# Mutations in a nanobody designed against a glutaredoxin

The target was a glutaredoxin from unclassified Candidatus Omnitrophota: MPALTLYYRDTCPYCQKVLNHLKQANISVTMKNVETAPANREELITIGGKGQIPCLVIDGKALYESDGIVTWFKKNYKK

The starting binder was a nanobody, numbered sequentially along its chain: QVQLQESGGGLVQPGGSLRLSCAASGSISDDDYVGWYRQAPGKQREPVAISLSEDDTRYAEPVKGRFTISRDNAQNKVYLQMNSLKPEDTAVYYCWLLESSSDHLSWGQGTQVTVSS

Co-folded model of the target and the binder:
Amino acid sequence: MPALTLYYRDTCPYCQKVLNHLKQANISVTMKNVETAPANREELITIGGKGQIPCLVIDGKALYESDGIVTWFKKNYKK
Amino acid sequence: QVQLQESGGGLVQPGGSLRLSCAASGSISDDDYVGWYRQAPGKQREPVAISLSEDDTRYAEPVKGRFTISRDNAQNKVYLQMNSLKPEDTAVYYCWLLESSSDHLSWGQGTQVTVSS
């Protein structure tokens, strides 16, 4: 599996769509909260060019948009 | 489509309180997520609070300890109790509903909250 990091905040409904999918599928990935640790947002901006959340970083490349992220997990994540 | 309508906004002095209500045109399920965003003039919308269930609520850092989200699923209502209001809380407040069954996100029309002397 590639290296996976999810950038998120708890109060974002689109983030919760991704988090709910991960919970239901028993998927565990590295999680970085951008609200409680502002350095995580700076890190995300460096990687993907913007601080938009949710964002899944896959082997260092940013994938934005919650529906695209859920689709990626459904198609590509193997336990 | 579920329609959402906010009410309870208005003009209030700093330190005051307001209670916002959000009425849904359809059922709110126990599994649905509900919440509030706000948008100040010239700024992007920012999250305020989310209720994942009646017992699981989360708040944006600027409002923690001052705002409380609640829901009444039997009445299809969502509330935001806002205490210790500051001028920085001045914004249009929007409620939203994420339906667990369809993943559809619905937004209200907004209610103005103005905190000024």
């Amino acid at each position: 599996m590639p290296a996976l990091t999810l950038y998120y905040r708890d109060t974002c409904p689109y983030c919760q769509k991704v988090l709910n999918h991960l919970k239901q599928a028993n998927i565990s990935v590295t999680m970085k909260n951008v609200e409680t640790a502002p350095a995580n947002r700076e890190e995300l901006i460096t990687i993907g060019g913007k601080g938009q959340i949710p964002c899944l970083v896959i082997d260092g490349k940013a994938l934005y948009e919650s529906d695209g992220i859920v689709t990626w997990f459904k198609k590509n994540y193997k336990k | 489509q579920v329609q959402l309508q906010e009410s309870g906004g208005g003009l209030v002095q700093p330190g005051g309180s307001l209670r916002l209500s959000c009425a849904a045109s359809g059922s709110i399920s126990d599994d649905d997520y509900v919440g509030w965003y706000r948008q100040a003039p010239g700024k992007q919308r920012e999250p305020v609070a989310i209720s994942l269930s009646e017992d699981d609520t989360r708040y944006a850092e600027p409002v923690k300890g001052r705002f409380t989200i609640s829901r009444d699923n039997a009445q299809n209502k969502v509330y935001l109790q806002m205490n210790s209001l500051k001028p920085e809380d001045t914004a249009v407040y929007y409620c939203w509903l994420l339906e667990s069954s369809s993943d559809h996100l619905s937004w209200g029309q907004g209610t103005q909250v103005t905190v000024s002397s």

All structures and binding effects were computed rather than measured.

1. The first design combined L52T and D103S. The binder's Leu52, in CDR2, lay against target Gln16, and its Asp103, in CDR3, against target Lys17. The variant was predicted to underperform the starting design, which remained the running best. No reliable pose emerged, but both side chains had been shortened, perhaps costing contact with the target helix.

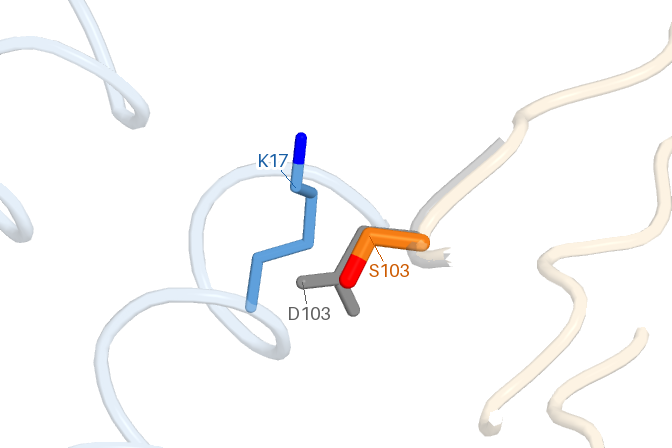
D103S near target Lys17, overlaid on the earlier pose, with the old side chain gray, the new one orange and target residues blue. Here and below, any dashes link polar atoms that lie close in one sampled model; the discussion ignores those that don't recur across predictions.

2. Y33Q and I50N changed CDR1's Tyr33, which touched target Gln16, and CDR2's Ile50, which bridged target Thr11 and Gln16. Were the binder to take on both, the predicted result would be a large loss of binding. The model could not place this variant with confidence. Two polar amides may have been poor substitutes for aromatic and aliphatic packing.

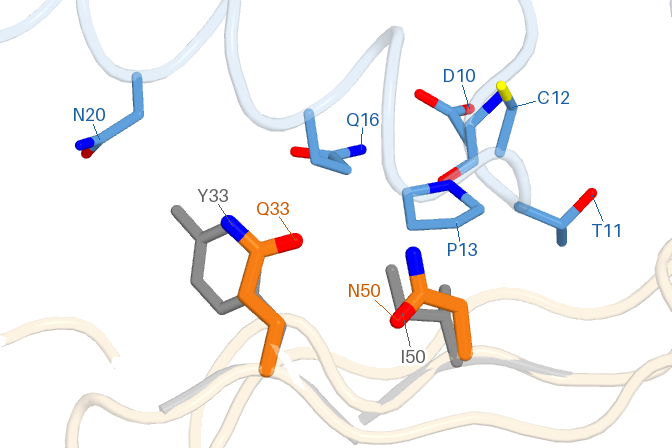
Y33Q and I50N, overlaid on the earlier pose, near target Thr11, Pro13 and Gln16.

3. L52I altered the residue resting on target Gln16, and S100D a CDR3 serine with no consistent target contact. The predicted effect, judged against the running best, was about neutral, and neither mutation was kept. Ile52 still met Gln16, and Asp100 found no steady partner. The binder's Asp103 gained a salt bridge to target Lys17 but also approached the like-charged target Asp67, so small gains and losses may have cancelled.

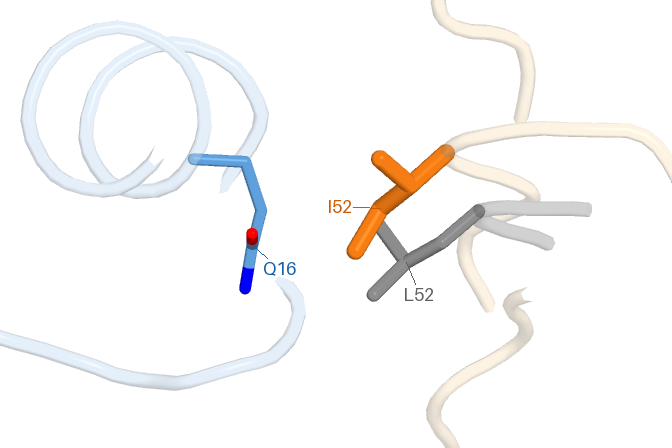
L52I beside target Gln16.

4. Y33L and W96H replaced Tyr33, on target Gln16, and CDR3's Trp96, on target Pro13. The computed verdict was a severely impaired binder. Its pose was uncertain. Proline rings stack well on broad aromatic faces, and a smaller, more polar histidine may have covered Pro13 poorly, though Tyr33's ring was lost too.

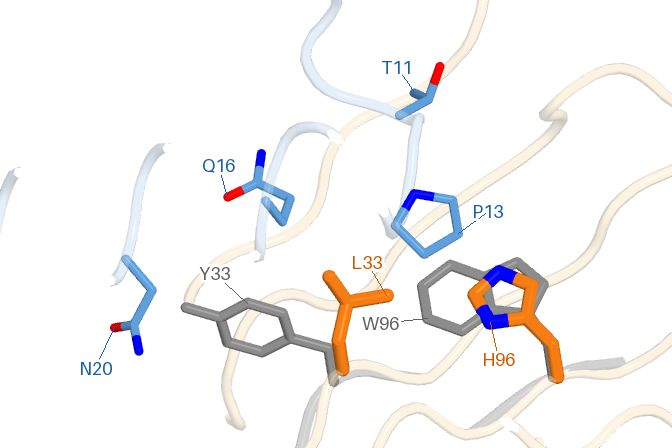
Y33L and W96H, overlaid on the earlier pose, near target Pro13, Gln16 and Asn20.

5. L98D and D103E changed two CDR3 residues that both leaned on target Lys17. All told, the variant was predicted to bind far more weakly. No dependable complex was obtained. Acids beside a lysine look attractive, but much of lysine is hydrocarbon, which leucine can cover without the cost of burying a charge.

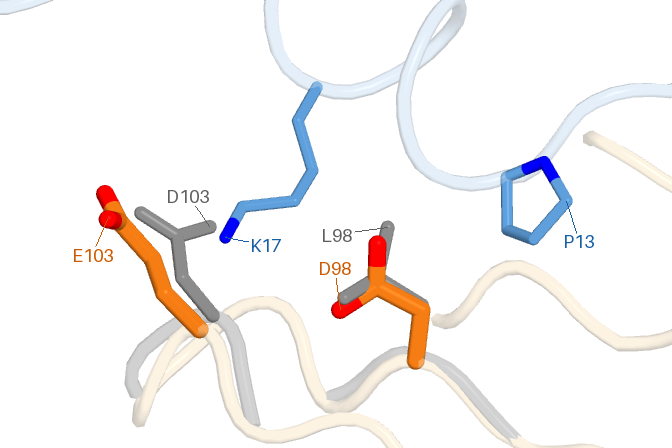
L98D and D103E, overlaid on the earlier pose, near target Pro13 and Lys17.

6. W96F and D103G altered the binder's contacts with target Pro13 and Lys17, respectively. When introduced together, they impaired predicted binding. The pose was unresolved. Phenylalanine offers less ring surface than tryptophan, and glycine removes a side chain while loosening the loop, so either could have been responsible.

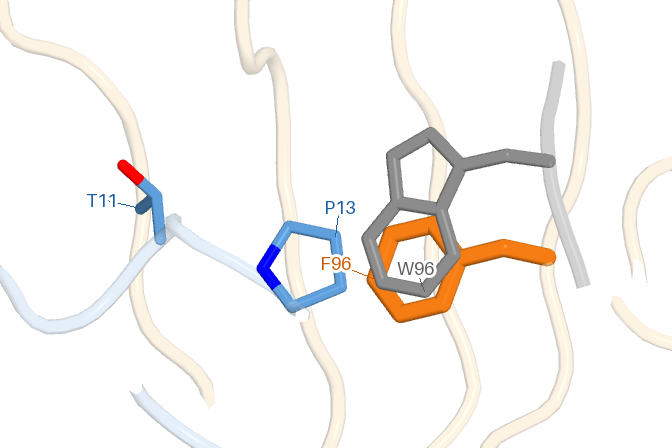
W96F beside target Thr11 and Pro13.

7. Y59W changed a CDR2 tyrosine that grazed target Thr11, while L105P changed a CDR3 leucine seated on target Pro13 and Tyr14. The binder bearing both underperformed the running best in the prediction. It had no convincing placement. Proline may have distorted the backbone and lacked leucine's reach toward the two target rings.

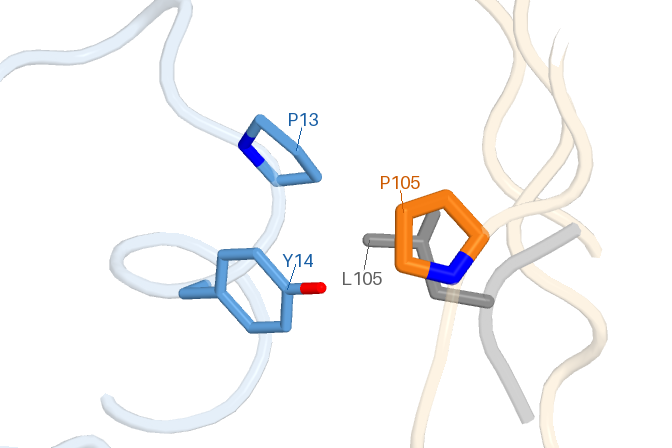
L105P beside target Pro13 and Tyr14.

8. Y33G and L105G removed the side chains touching target Gln16 and the Pro13–Tyr14 pair. With these, the expected result was a large loss of binding. The model settled on no clear arrangement, plausibly because two glycines left packing gaps and made the loops more flexible.

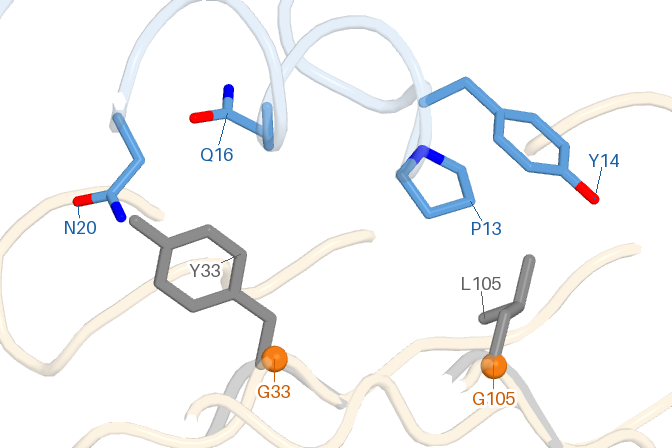
Y33G and L105G, overlaid on the earlier pose, near target Pro13, Tyr14, Gln16 and Asn20.

9. Y33R and Y59L replaced the tyrosines lying against target Gln16 and brushing target Thr11. The predicted effect was an improvement, and this design became the running best. Arg33 packed against and hydrogen-bonded to both Gln16 and Asn20 of the target, despite the nearby positive charge of target Lys23. The binder's Ser100 gained a backbone hydrogen bond to Asn20, while Leu59 stayed marginal. Arginine's reach and hydrogen-bond donors suit these amides and offer the likelier explanation, although neither mutation was tested alone.

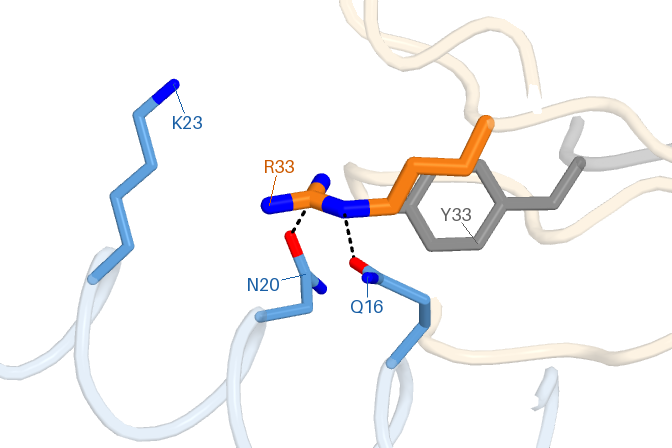
Y33R beside target Gln16, Asn20 and Lys23.

10. R58S and S100T changed CDR2's Arg58, salt-bridged to target Asp10, and Ser100, whose backbone bonded to target Asn20. The predicted verdict was an impaired binder. Ser58 only skimmed target Thr11. Thr100 kept the backbone bond and added one to target Gln24, but the binder's Arg33 lost Asn20. Losing the salt bridge and that contact probably outweighed the gain.

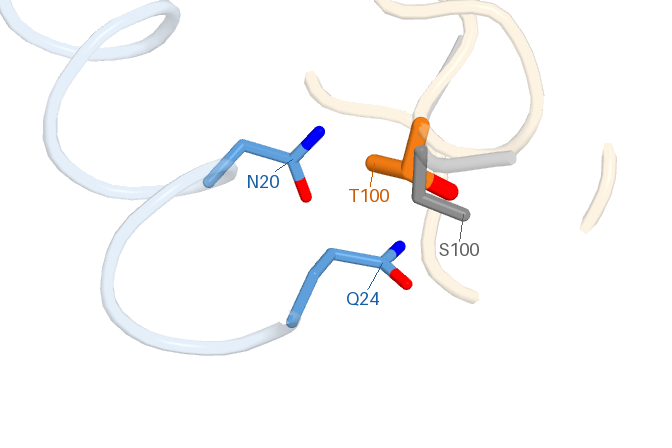
S100T beside target Asn20 and Gln24.

11. R33W and W96L replaced Arg33, bonded to target Gln16 and Asn20, and Trp96, on target Pro13. Overall, the variant was computed to bind more weakly. The pose shifted, putting Trp33 against target Pro38, Arg41, Glu42 and Ile45, with Leu96 just reaching Ile45. The two original residues may together have held the binder at its site.

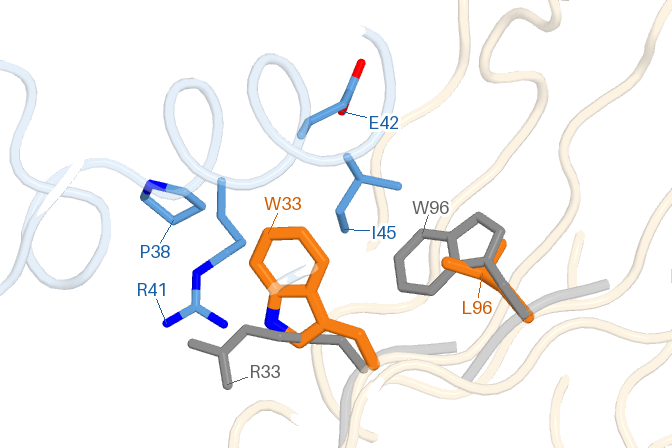
R33W and W96L near target Pro38, Arg41, Glu42 and Ile45, with the old binder overlaid on the new pose.

12. I50P and L105F changed Ile50, now touching target Asp10, Thr11 and Gln16, and Leu105, on target Pro13 and Tyr14. Introducing them sharply impaired predicted binding. No trustworthy pose resulted. Proline may have disrupted the strand leading into CDR2, or phenylalanine may have been too bulky for leucine's place.

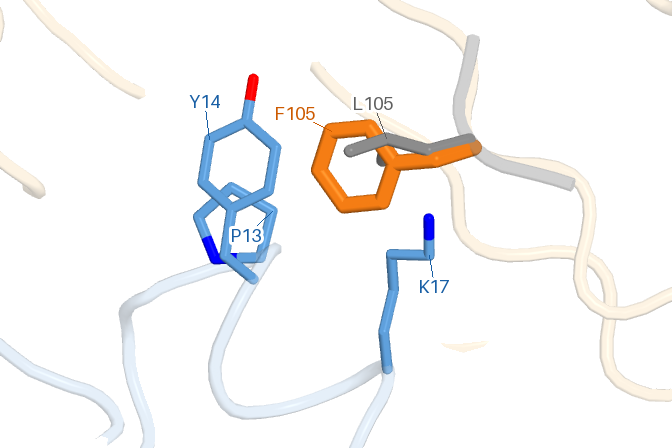
L105F, overlaid on the earlier pose, near target Pro13, Tyr14 and Lys17.

13. R33L and L52T altered Arg33, with its bonds to target Gln16 and Asn20, and Leu52, by now only glancing off Gln16. This binder was predicted to fall far short of the running best. Its placement was uncertain, but a leucine side chain cannot make arginine's hydrogen bonds, which seems the likelier cause.

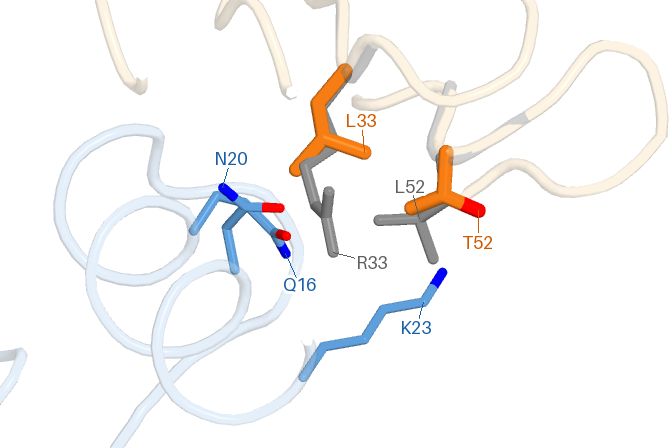
R33L and L52T, overlaid on the earlier pose, near target Gln16, Asn20 and Lys23.

14. L59Y restored the tyrosine at a position grazing target Thr11, and D103N changed an aspartate now hydrogen-bonded to target Asn20. The predicted result was an improvement in binding, and this design became the running best. Asn103 packed against target Lys17 and Asn20, bonding to the backbone of the first and the side chain of the second. The binder's Ser100 added hydrogen bonds to target Asn20 and Gln24, while Tyr59 remained peripheral. Unlike aspartate, asparagine can donate as well as accept hydrogen bonds, which probably helped, though the reversion may also have contributed.

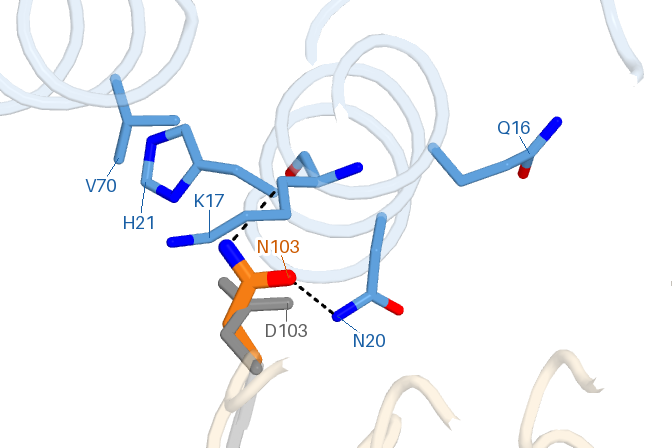
D103N beside target Lys17, Asn20 and His21.

15. S29D changed a CDR1 serine with no lasting target contact, and L52I the leucine skimming target Gln16. The computed effect, relative to the running best, was a reduction in binding. Asp29 made no steady contact and Ile52 still only skimmed Gln16, so the contacts did not explain the drop.

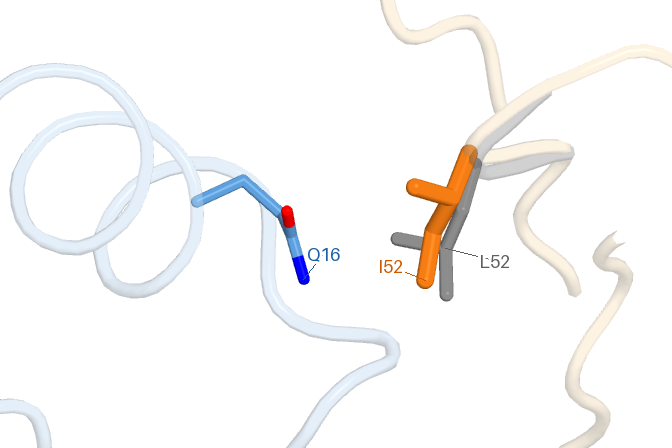
L52I beside target Gln16.

16. R58N and S100R replaced Arg58, paired with target Asp10, and Ser100, bonded to target Asn20 and Gln24. The prediction was a badly impaired binder. No firm pose was found. Asparagine cannot form the salt bridge, and a long, positive Arg100 may have fitted poorly near target Lys23.

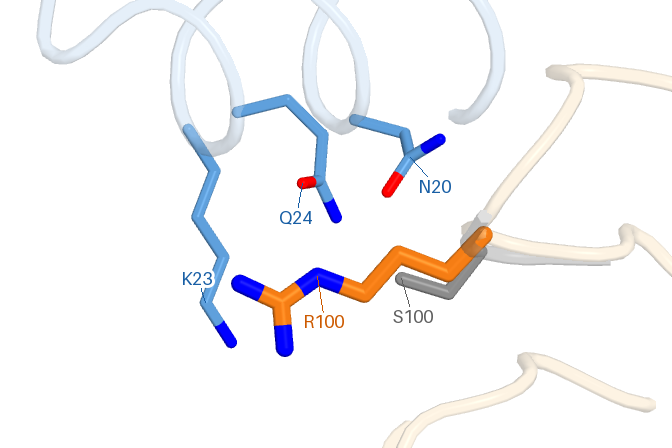
S100R, overlaid on the earlier pose, near target Asn20, Lys23 and Gln24.

17. R33I and N103T changed Arg33, bonded to target Gln16 and Asn20, and Asn103, bonded to target Lys17 and Asn20. Taken together, they gave much weaker predicted binding. Ile33 merely rested on Gln16, Thr103 hardly reached target Lys17 and His21, and the binder's Ser100 lost its side-chain bonds. New backbone bonds from binder Glu99 and Ser102 to Asn20 apparently could not compensate.

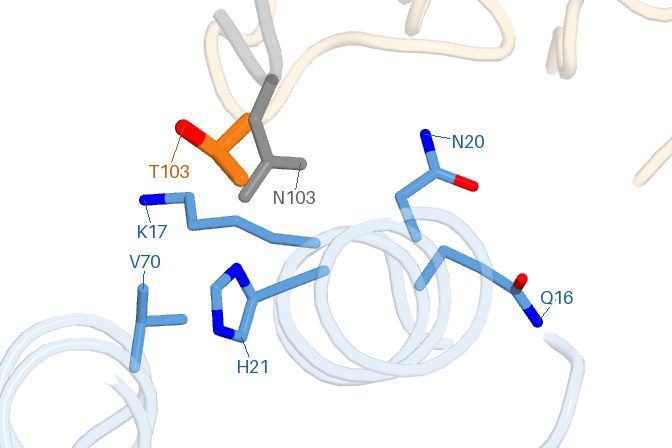
N103T beside target Lys17, Asn20 and His21.

18. R33L and N103M replaced the same two hydrogen-bonding residues, facing target Gln16, Lys17 and Asn20. These mutations greatly impaired modelled binding. Leu33 still touched Gln16, and Met103 lay against Lys17 and Asn20, but neither formed hydrogen bonds, and the binder's Ser100 lost its bonds to Asn20. Packing alone seemed insufficient on this polar part of the helix.

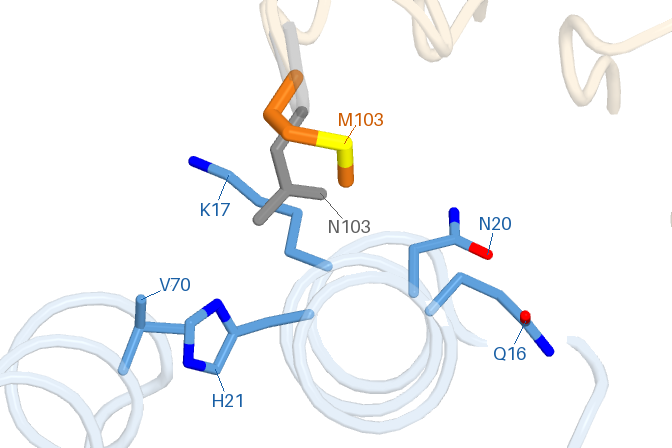
N103M beside target Lys17, Asn20 and His21.

19. I50N and N103Y changed Ile50, against target Asp10, Thr11 and Gln16, and Asn103, bonded to target Lys17 and Asn20. The binder bearing them was predicted to underperform the running best by a wide margin. It could not be positioned reliably. Asn50 may again have packed poorly, and tyrosine was probably too long to reproduce Asn103's bonds.

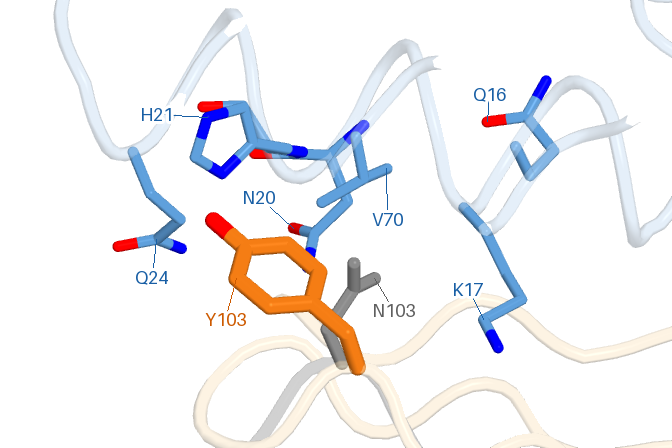
N103Y, overlaid on the earlier pose, near target Lys17, Asn20, His21 and Gln24.

The best design overall was design 14, which differed from the start only by Y33R and D103N. It was predicted to bind far better than the starting nanobody, with moderate confidence in its interface.

Its sequence was: QVQLQESGGGLVQPGGSLRLSCAASGSISDDDRVGWYRQAPGKQREPVAISLSEDDTRYAEPVKGRFTISRDNAQNKVYLQMNSLKPEDTAVYYCWLLESSSNHLSWGQGTQVTVSS

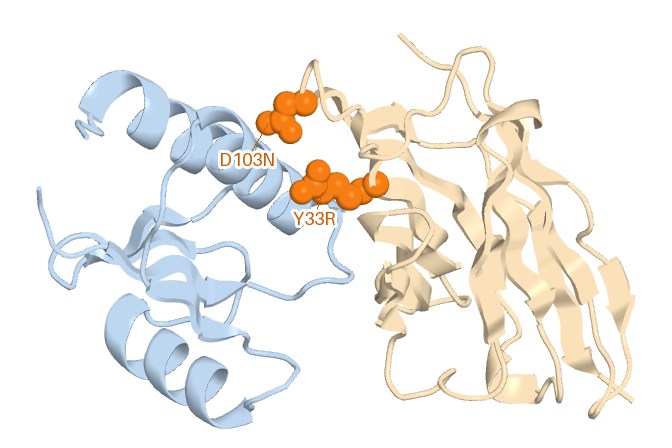
The final complex, with the target pale blue, the binder pale orange and the side chains differing from the start as orange spheres.

The predictions favored hydrogen bonds along the target helix at Gln16, Lys17, Asn20 and Gln24, supplied by a long donor at binder position 33 (arginine), a neutral amide at 103 (asparagine) and a small hydroxyl at 100 (serine). They favored aromatic and aliphatic cover for target Pro13 and Tyr14, from the binder's Tyr37, Trp96, Leu105 and Trp107, with Leu98 against target Gln16 and Lys17. At the target's Arg9–Thr11 loop, they favored packing by binder Pro47 and Ile50 and a positive Arg58 opposite Asp10.

They disfavored designs that put hydrophobic residues in place of Arg33 or Asn103, shrank Trp96, removed the charge at 58, or put polar residues, glycine or proline at packing positions 50, 98 and 105. Because every design changed two residues at once, these preferences remain inferences.